# Mutating an antibody against an Achromobacter DUF982 protein

The target is a DUF982 domain-containing protein from Achromobacter: MRSIPHADAIAFRGQLASFEFPSTARDARQAARTWFEAAPDMSPAQYRDQLFIEHCKGKADSPLERRIRRDAFKQAFALAMGHIVVEEARLHALPA

The starting antibody Fv, with its heavy and light chains each numbered sequentially: VH: EVQLQESGPSLVKPSQTLSLTCSVTGDSITNHSWSWIRKFPGNKLEYMGYIGKFGYTDYHPSLKSRISITRDTSKNQHYLQLSSVTTEDTATYYCANVDRGYWGEGTLVTVSA VL: DIVLTQSPATLSVTPGDSVSLSCRASQSVLPVLHWYQQKSHESPRLLIKYASIRVSGIPSRFSGSGSGTDFTLSINSVETEDFGMYFCQQAWSTPYTFGGGTKLEIK

Here is the predicted structure of the unmutated complex.
């Protein structure tokens, strides 16, 4: 009996991890905003992965906890990028 | 406003090094990342690589052994060198800042004996 | 490499028609996808950045949508100056890549 398609299972785990790791979600949102505002000398995917490594410094995660935290960071980064784009689109539409 | 202009030879022989210059006016090249992009016959675009605000470079893996992107901040120019060219390197070459949509006019380079 | 597949390859329309151009990525590029127009013997012109942000000076008949892997450029009421090539480009992960293009031509 199949329960959840692979793609749906990844999204489900990411949502659950965001609720359990609020500081991870917060740092991911800040990383997305920083990349968008500062336009560093790296791709957004590279920057996300670099900032996840920095976020994890000093955390004694098990391998499972680290995977869950990574999924939470990636999902929060992706959602933040989407929100930033919507915010930017609204600001460009406003009259001066 | 920011303007980009490619310059260099329009004809290069096989096995030689293709060298192009991008001259930028209207802004300092240290404020942006700058890319080289080429368009092959048949409308295929290939991103070749870039040089960043702080001089970091990144190259397409298929070109890494024969590409070099450099800059001279005092001249506000950046440069492309592509070594060991073949006829498959015939293309129109553009310099660009893709994030801000600034593109040069492009220069056609033909590789032919 | 992230492959961008554009469809259709050619789209024939009459001025005044509204059209949608598709770009599908082989893996998620989030909203970090840009749309370009290129006419013969011209440089590419950036229309839409980050999937949905219209660049200053681009007519409001152009709009973009999508996220992840499926993206659409829409042109409401095509004008004669709009005919030409349209490319999507991802800037999410290196090497950055372009789609194969859609030619918008007069019917």
């Amino acid at each position: 009996m199949r329960s959840i398609p692979h793609a749906d299972a990844i999204a489900f785990r990411g949502q659950l991890a965001s609720f359990e790791f609020p500081s991870t979600a917060r740092d991911a949102r800040q990383a997305a905003r920083t990349w968008f505002e500062a336009a560093p000398d790296m791709s957004p995917a590279q920057y996300r992965d670099q900032l996840f490594i920095e976020h994890c410094k000093g955390k004694a995660d098990s391998p499972l906890e680290r995977r869950i935290r990574r999924d939470a960071f990636k999902q929060a980064f992706a959602l933040a990028m989407g929100h930033i784009v919507v915010e930017e689109a609204r600001l460009h539409a406003l009259p001066a | 406003e920011v303007q980009l202009q490619e310059s260099g030879p329009s004809l290069v022989k096989p096995s030689q090094t293709l060298s192009l210059t991008c001259s930028v006016t209207g802004d300092s090249i240290t404020n942006h990342s700058w890319s080289w992009i080429r368009k092959f016959p048949g409308n295929k675009l290939e991103y070749m690589g870039y040089i960043g605000k702080f001089g970091y470079t990144d190259y397409h893996p298929s070109l890494k052994s024969r590409i070099s992107i450099t800059r001279d901040t005092s001249k506000n120019q950046h440069y492309l060198q592509l070594s060991s060219v073949t006829t498959e390197d015939t293309a129109t070459y553009y310099c660009a800042n893709v994030d801000r949509g600034y593109w040069g006019e492009g220069t056609l380079v033909t590789v032919s004996a | 490499d992230i492959v961008l597949t554009q469809s259709p390859a050619t789209l024939s329309v009459t001025p005044g028609d509204s059209v949608s151009l598709s770009c599908r990525a082989s893996q998620s590029v989030l909203p970090v996808l840009h749309w370009y127009q290129q006419k013969s013997h011209e440089s590419p012109r950036l229309l839409i950045k980050y999937a949905s942000i219209r660049v200053s000076g681009i007519p409001s008949r152009f709009s973009g949508s999508g996220s992840g892997t499926d993206f659409t450029l829409s042109i409401n009421s095509v004008e004669t100056e709009d005919f030409g090539m349209y490319f999507c480009q991802q800037a999410w992960s290196t090497p950055y890549t372009f789609g194969g293009g859609t030619k918008l031509e007069i019917k």

All structures and binding effects described here are predictions, not measurements.

## Phenylalanine in place of light Trp92

Can phenylalanine stand in for light Trp92? The mutation is predicted to be severely damaging. In CDR-L3, tryptophan rests against target Pro44, Ala45, Arg48 and Phe77, with a backbone hydrogen bond to Ala45. Phenylalanine yields no reliable bound structure, suggesting that its smaller ring cannot span this patch.

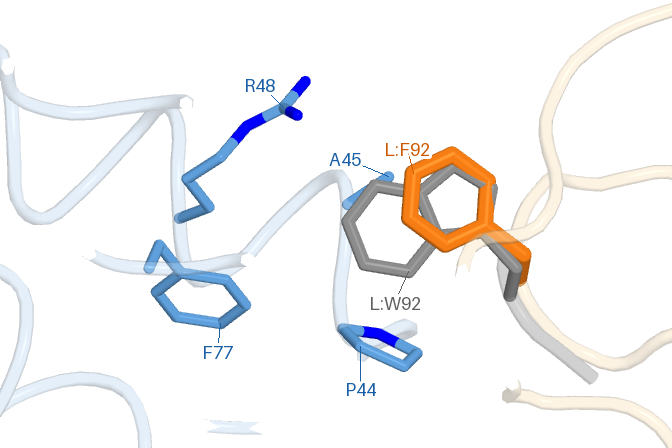
Phenylalanine (orange) in place of light Trp92 (gray), overlaid on the parent's pose, with target Pro44, Ala45, Arg48 and Phe77 in blue. In every panel, a dashed line is a polar contact in that particular model; the text counts only contacts that most of the models share.

## Leucine in place of light Trp92

What about leucine at the same position? It is also predicted to be very damaging, leaving the binding arrangement uncertain. Leucine is hydrophobic but lacks tryptophan's broad, flat face, which may be what suits target Pro44 and Phe77.

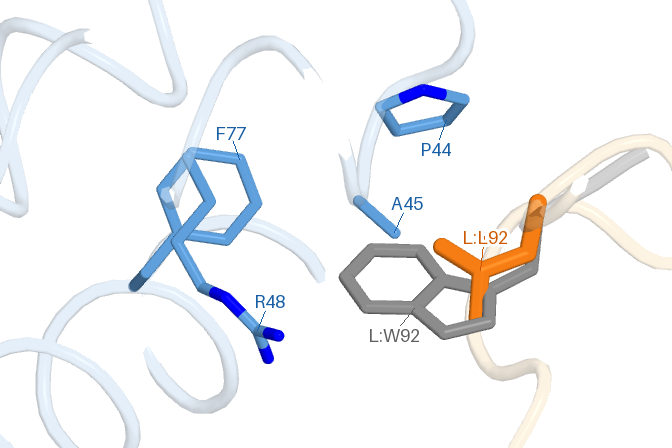
Leucine in place of light Trp92, overlaid near target Pro44, Ala45, Arg48 and Phe77.

## Tryptophan in place of heavy Tyr50, asparagine in place of light Tyr96

What if one tyrosine grows while another shrinks? The prediction is strongly damaging. Heavy Tyr50 only grazes target Asp41, Met42 and Ser43, while light Tyr96 leans on Ser43. Crowding or lost packing could be responsible, but there is no dependable new structure to separate them.

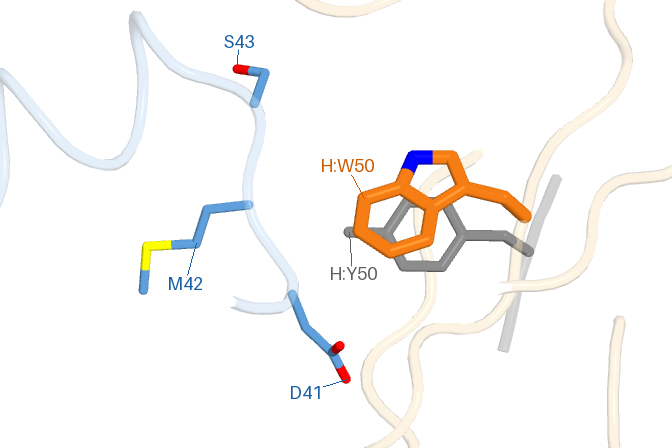
Tryptophan in place of heavy Tyr50, beside target Asp41, Met42 and Ser43.

## Arginine in place of light Pro31

How does arginine fare at light position 31? It is predicted to be highly damaging. Proline sits against target Met81 and Val85, and the mutant cannot be placed with confidence. A long, charged side chain probably suits this nonpolar helix surface poorly.

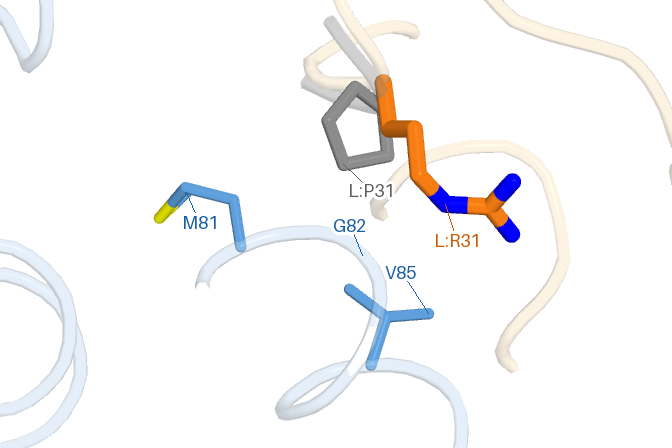
Arginine in place of light Pro31, overlaid near target Met81, Gly82 and Val85.

## Histidine in place of light Tyr50, tryptophan in place of light Ile53

What do these CDR-L2 mutations do together? They are predicted to be severely damaging. Light Tyr50 meets target Trp35, Phe36 and Val85, and light Ile53 meets Val85, Glu88 and Ala89. No convincing complex emerges afterward. Histidine offers less hydrophobic surface and tryptophan needs more room, so either might be the cause.

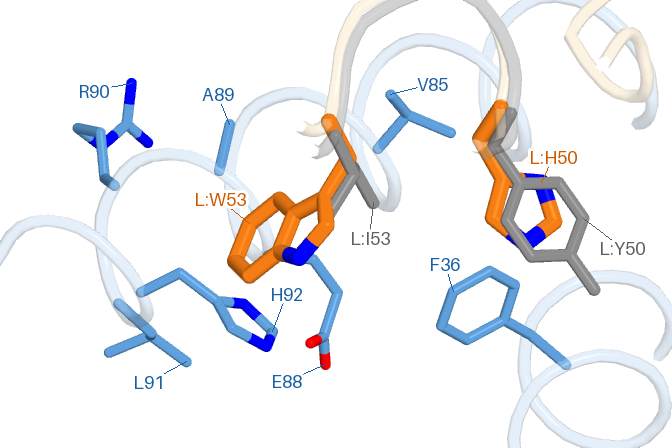
Histidine in place of light Tyr50 and tryptophan in place of light Ile53, overlaid near target Phe36, Val85, Glu88 and Ala89.

## Aspartate in place of heavy Tyr56, leucine in place of heavy Val98

Do these peripheral mutations matter? The pair is predicted to be very damaging. Heavy Tyr56 brushes target Asp41 and Gln46, while heavy Val98 has no consistent contact. The new aspartate might repel Asp41, though the mutant's placement is too uncertain to tell.

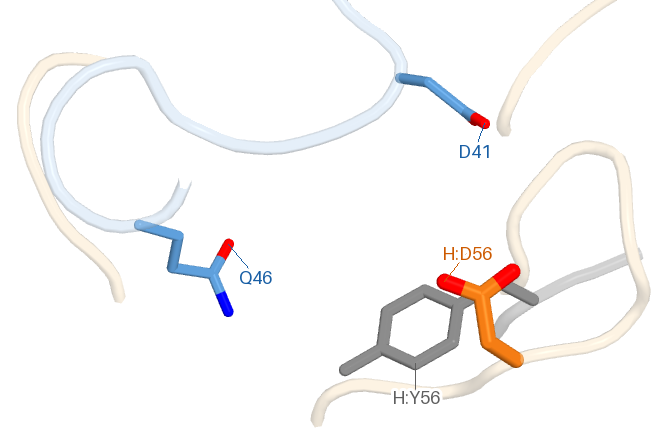
Aspartate in place of heavy Tyr56, beside target Asp41 and Gln46.

## Phenylalanine in place of both heavy Ser33 and heavy Tyr56

What comes of phenylalanine at both sites? This design is predicted to be damaging, though less so than the earlier ones. Both rings pack against target Asp41, which the old residues scarcely reach, and heavy Phe56 adds a backbone hydrogen bond to it. These closer contacts do not explain the decline.

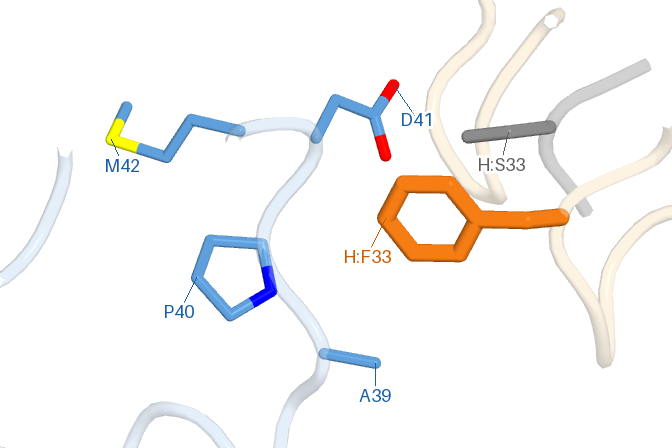
Phenylalanine in place of heavy Ser33, beside target Ala39, Pro40, Asp41 and Met42.

## Arginine in place of heavy Lys53, tyrosine in place of light Pro31

How does the interface take two larger side chains? The predicted effect is strongly damaging, with no trustworthy bound structure. Heavy Lys53 hydrogen-bonds to the backbone of target Ala38 and Ala39, and through its own backbone to Asp41. Arginine keeps the charge but changes the geometry, while tyrosine may crowd target Met81 and Val85.

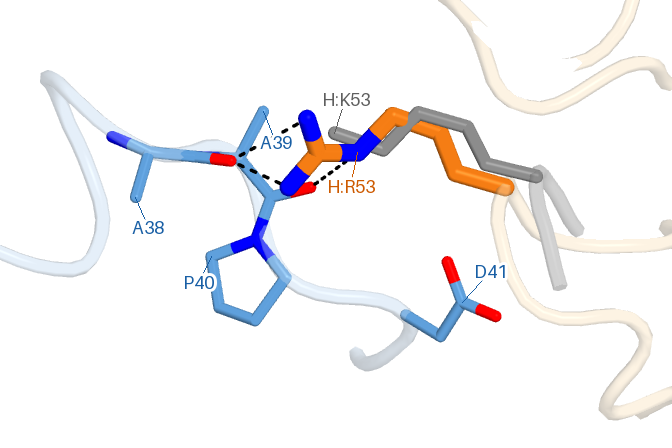
Arginine in place of heavy Lys53, beside target Ala38, Ala39, Pro40 and Asp41.

## Proline in place of heavy Phe54, leucine in place of light Tyr96

What if these aromatic residues become aliphatic? The result is predicted to be highly damaging. Proline still touches target Asp41 but loses the backbone hydrogen bond, plausibly because it has no amide hydrogen. Leucine gives up tyrosine's contact with target Ser43, and light Pro31 loses target Met81.

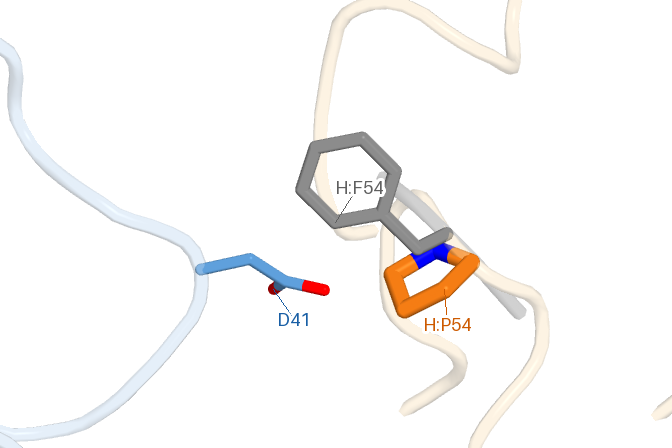
Proline in place of heavy Phe54 beside target Asp41, with the parent overlaid on the new pose.

## Isoleucine in place of heavy Ser33, lysine in place of heavy Phe54

What does pairing isoleucine with lysine do? It is predicted to be advantageous, and this design becomes the parent. Isoleucine packs against target Asp41, which serine only skims. Lysine drops phenylalanine's packing but keeps the backbone hydrogen bond, and its charge may complement Asp41. Neither mutation can take sole credit, especially as heavy Phe33 also reaches Asp41 in a design that fares worse.

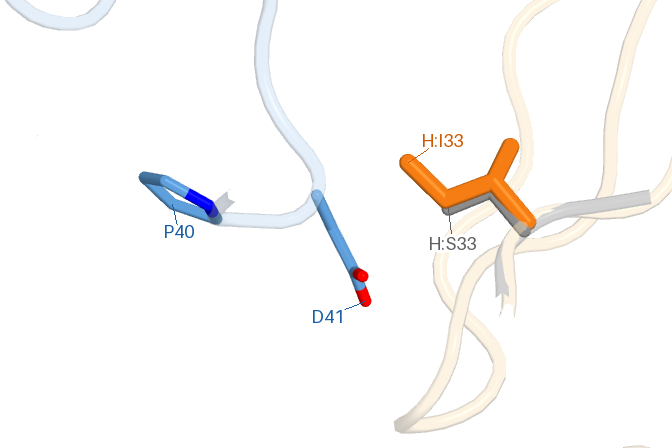
Isoleucine in place of heavy Ser33, beside target Pro40 and Asp41.

## Phenylalanine in place of heavy Gly55, methionine in place of light Tyr50

How does the new parent respond to gaining one ring and losing another? The combination is predicted to be severely damaging, and no clear binding arrangement remains. Heavy Gly55 lies at the fringe of target Asp41, where a phenyl ring may fit awkwardly. Alternatively, flexible methionine may poorly replace tyrosine against target Trp35, Phe36 and Val85.

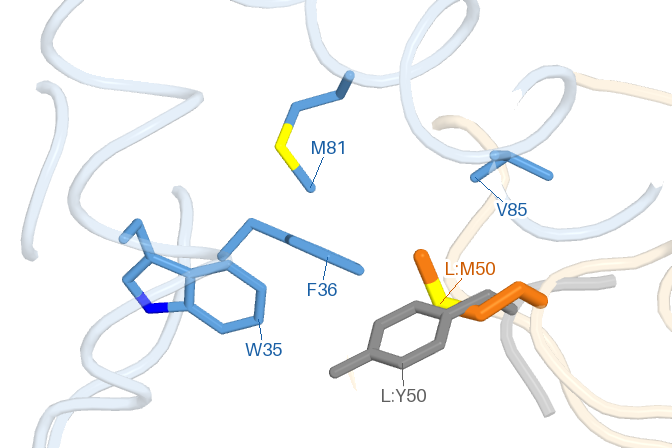
Methionine in place of light Tyr50, beside target Trp35, Phe36, Met81 and Val85.

## Methionine in place of light Pro31, phenylalanine in place of light Trp92

Does light Phe92 behave differently alongside light Met31? Again the prediction is very damaging. With no reliable complex, neither proline's contacts at target Met81 and Val85 nor tryptophan's around Pro44 have a clear replacement. Phenylalanine fares badly alone, so this says little about methionine.

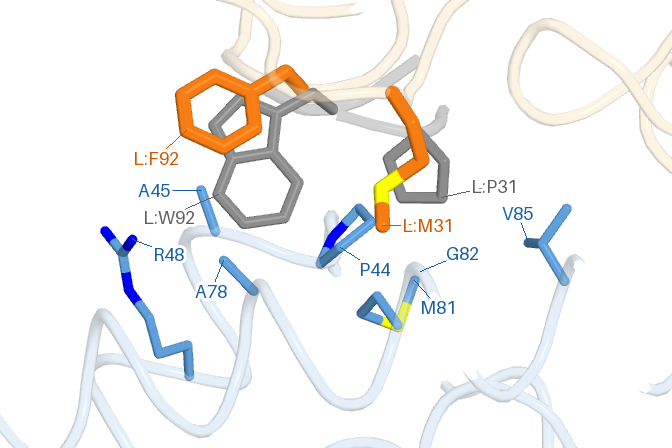
Methionine in place of light Pro31 and phenylalanine in place of light Trp92, overlaid near target Pro44, Arg48, Met81 and Val85.

## Asparagine in place of light Trp92

Could a polar amide serve at light position 92? Asparagine is predicted to be strongly damaging and leaves the antibody's placement unresolved. Like phenylalanine and leucine, it is probably too small to cover target Pro44, Ala45, Arg48 and Phe77.

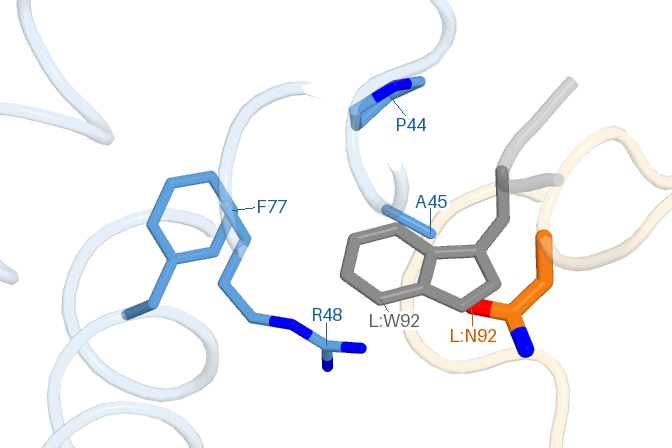
Asparagine in place of light Trp92, overlaid near target Pro44, Ala45, Arg48 and Phe77.

## Leucine in place of light Ser52

What happens with leucine at light position 52? The mutation is predicted to be advantageous and joins the parent. Serine hardly reaches target Val85 and Ala89, whereas leucine settles against Val85 and Val86, likely burying more of this hydrophobic helix face. Light Trp92 also picks up target Met81.

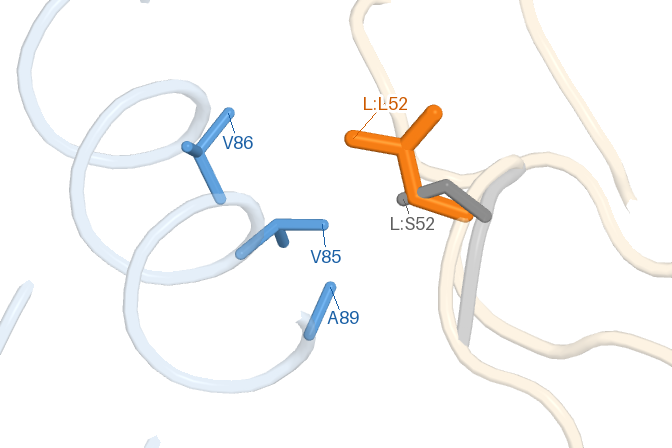
Leucine in place of light Ser52, beside target Val85, Val86 and Ala89.

## Histidine in place of heavy Gly55, valine in place of light Pro31

What follows from replacing a glycine and a proline? Together the mutations are predicted to be advantageous, and both are kept. Valine preserves proline's contacts with target Met81 and Val85, probably because it too is compact and nonpolar. Histidine makes no lasting contact where glycine grazes target Asp41.

Elsewhere, heavy Tyr56 gains target Met42 and light Leu30 gains target Phe77, while light Trp92 loses Met81. The loops may be resettling, through either mutation or both.

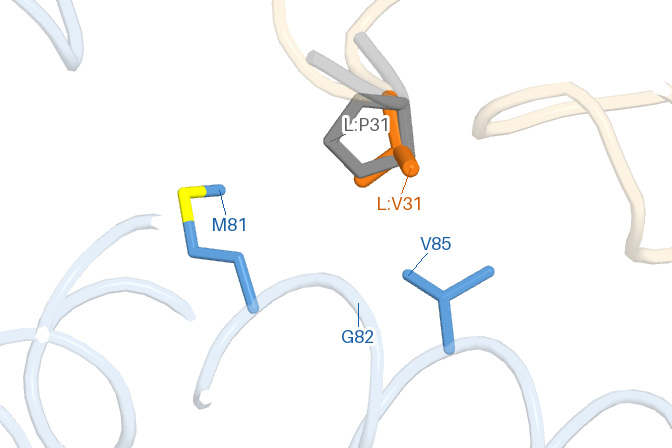
Valine in place of light Pro31, beside target Met81, Gly82 and Val85.

## What this target wants from a binder

The best design carries heavy Ile33, Lys54 and His55 with light Val31 and Leu52: VH: EVQLQESGPSLVKPSQTLSLTCSVTGDSITNHIWSWIRKFPGNKLEYMGYIGKKHYTDYHPSLKSRISITRDTSKNQHYLQLSSVTTEDTATYYCANVDRGYWGEGTLVTVSA VL: DIVLTQSPATLSVTPGDSVSLSCRASQSVLVVLHWYQQKSHESPRLLIKYALIRVSGIPSRFSGSGSGTDFTLSINSVETEDFGMYFCQQAWSTPYTFGGGTKLEIK

Its interface is modelled with confidence, and its mutations together are predicted to be highly advantageous over the start.

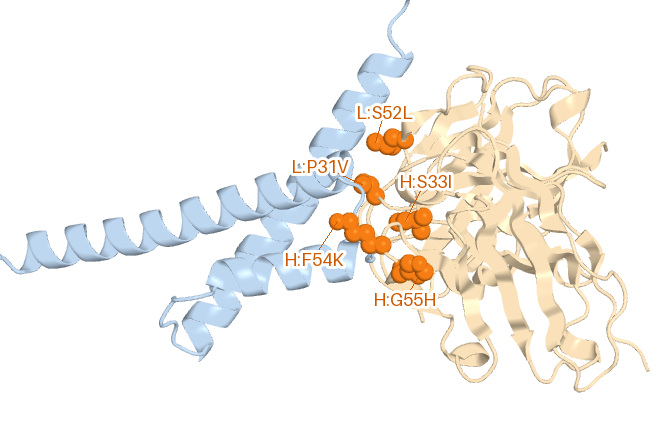
The final complex, with the target pale blue, the antibody pale orange and mutated side chains as orange spheres.

On the target's helices, the predictions favor hydrophobic cover from the light chain: tryptophan at 92 against target Pro44, Ala45, Arg48 and Phe77, a compact nonpolar residue at 31 against Met81 and Val85, and leucine at 52 against Val85 and Val86. Light Tyr50, Ile53 and Tyr96 seem worth keeping, though they are changed only in pairs.

At the target's Asp41 loop, the predictions favor hydrogen bonds from heavy Lys53 and Lys54, with heavy Ile33 packed alongside. In the final model, heavy Tyr50 also hydrogen-bonds to the backbone of target Asp41, and heavy Tyr56 to target Gln46.

The predictions argue most clearly against shrinking light Trp92 or putting arginine at light position 31. With less certainty, they also disfavor proline at heavy position 54 and aspartate at heavy position 56.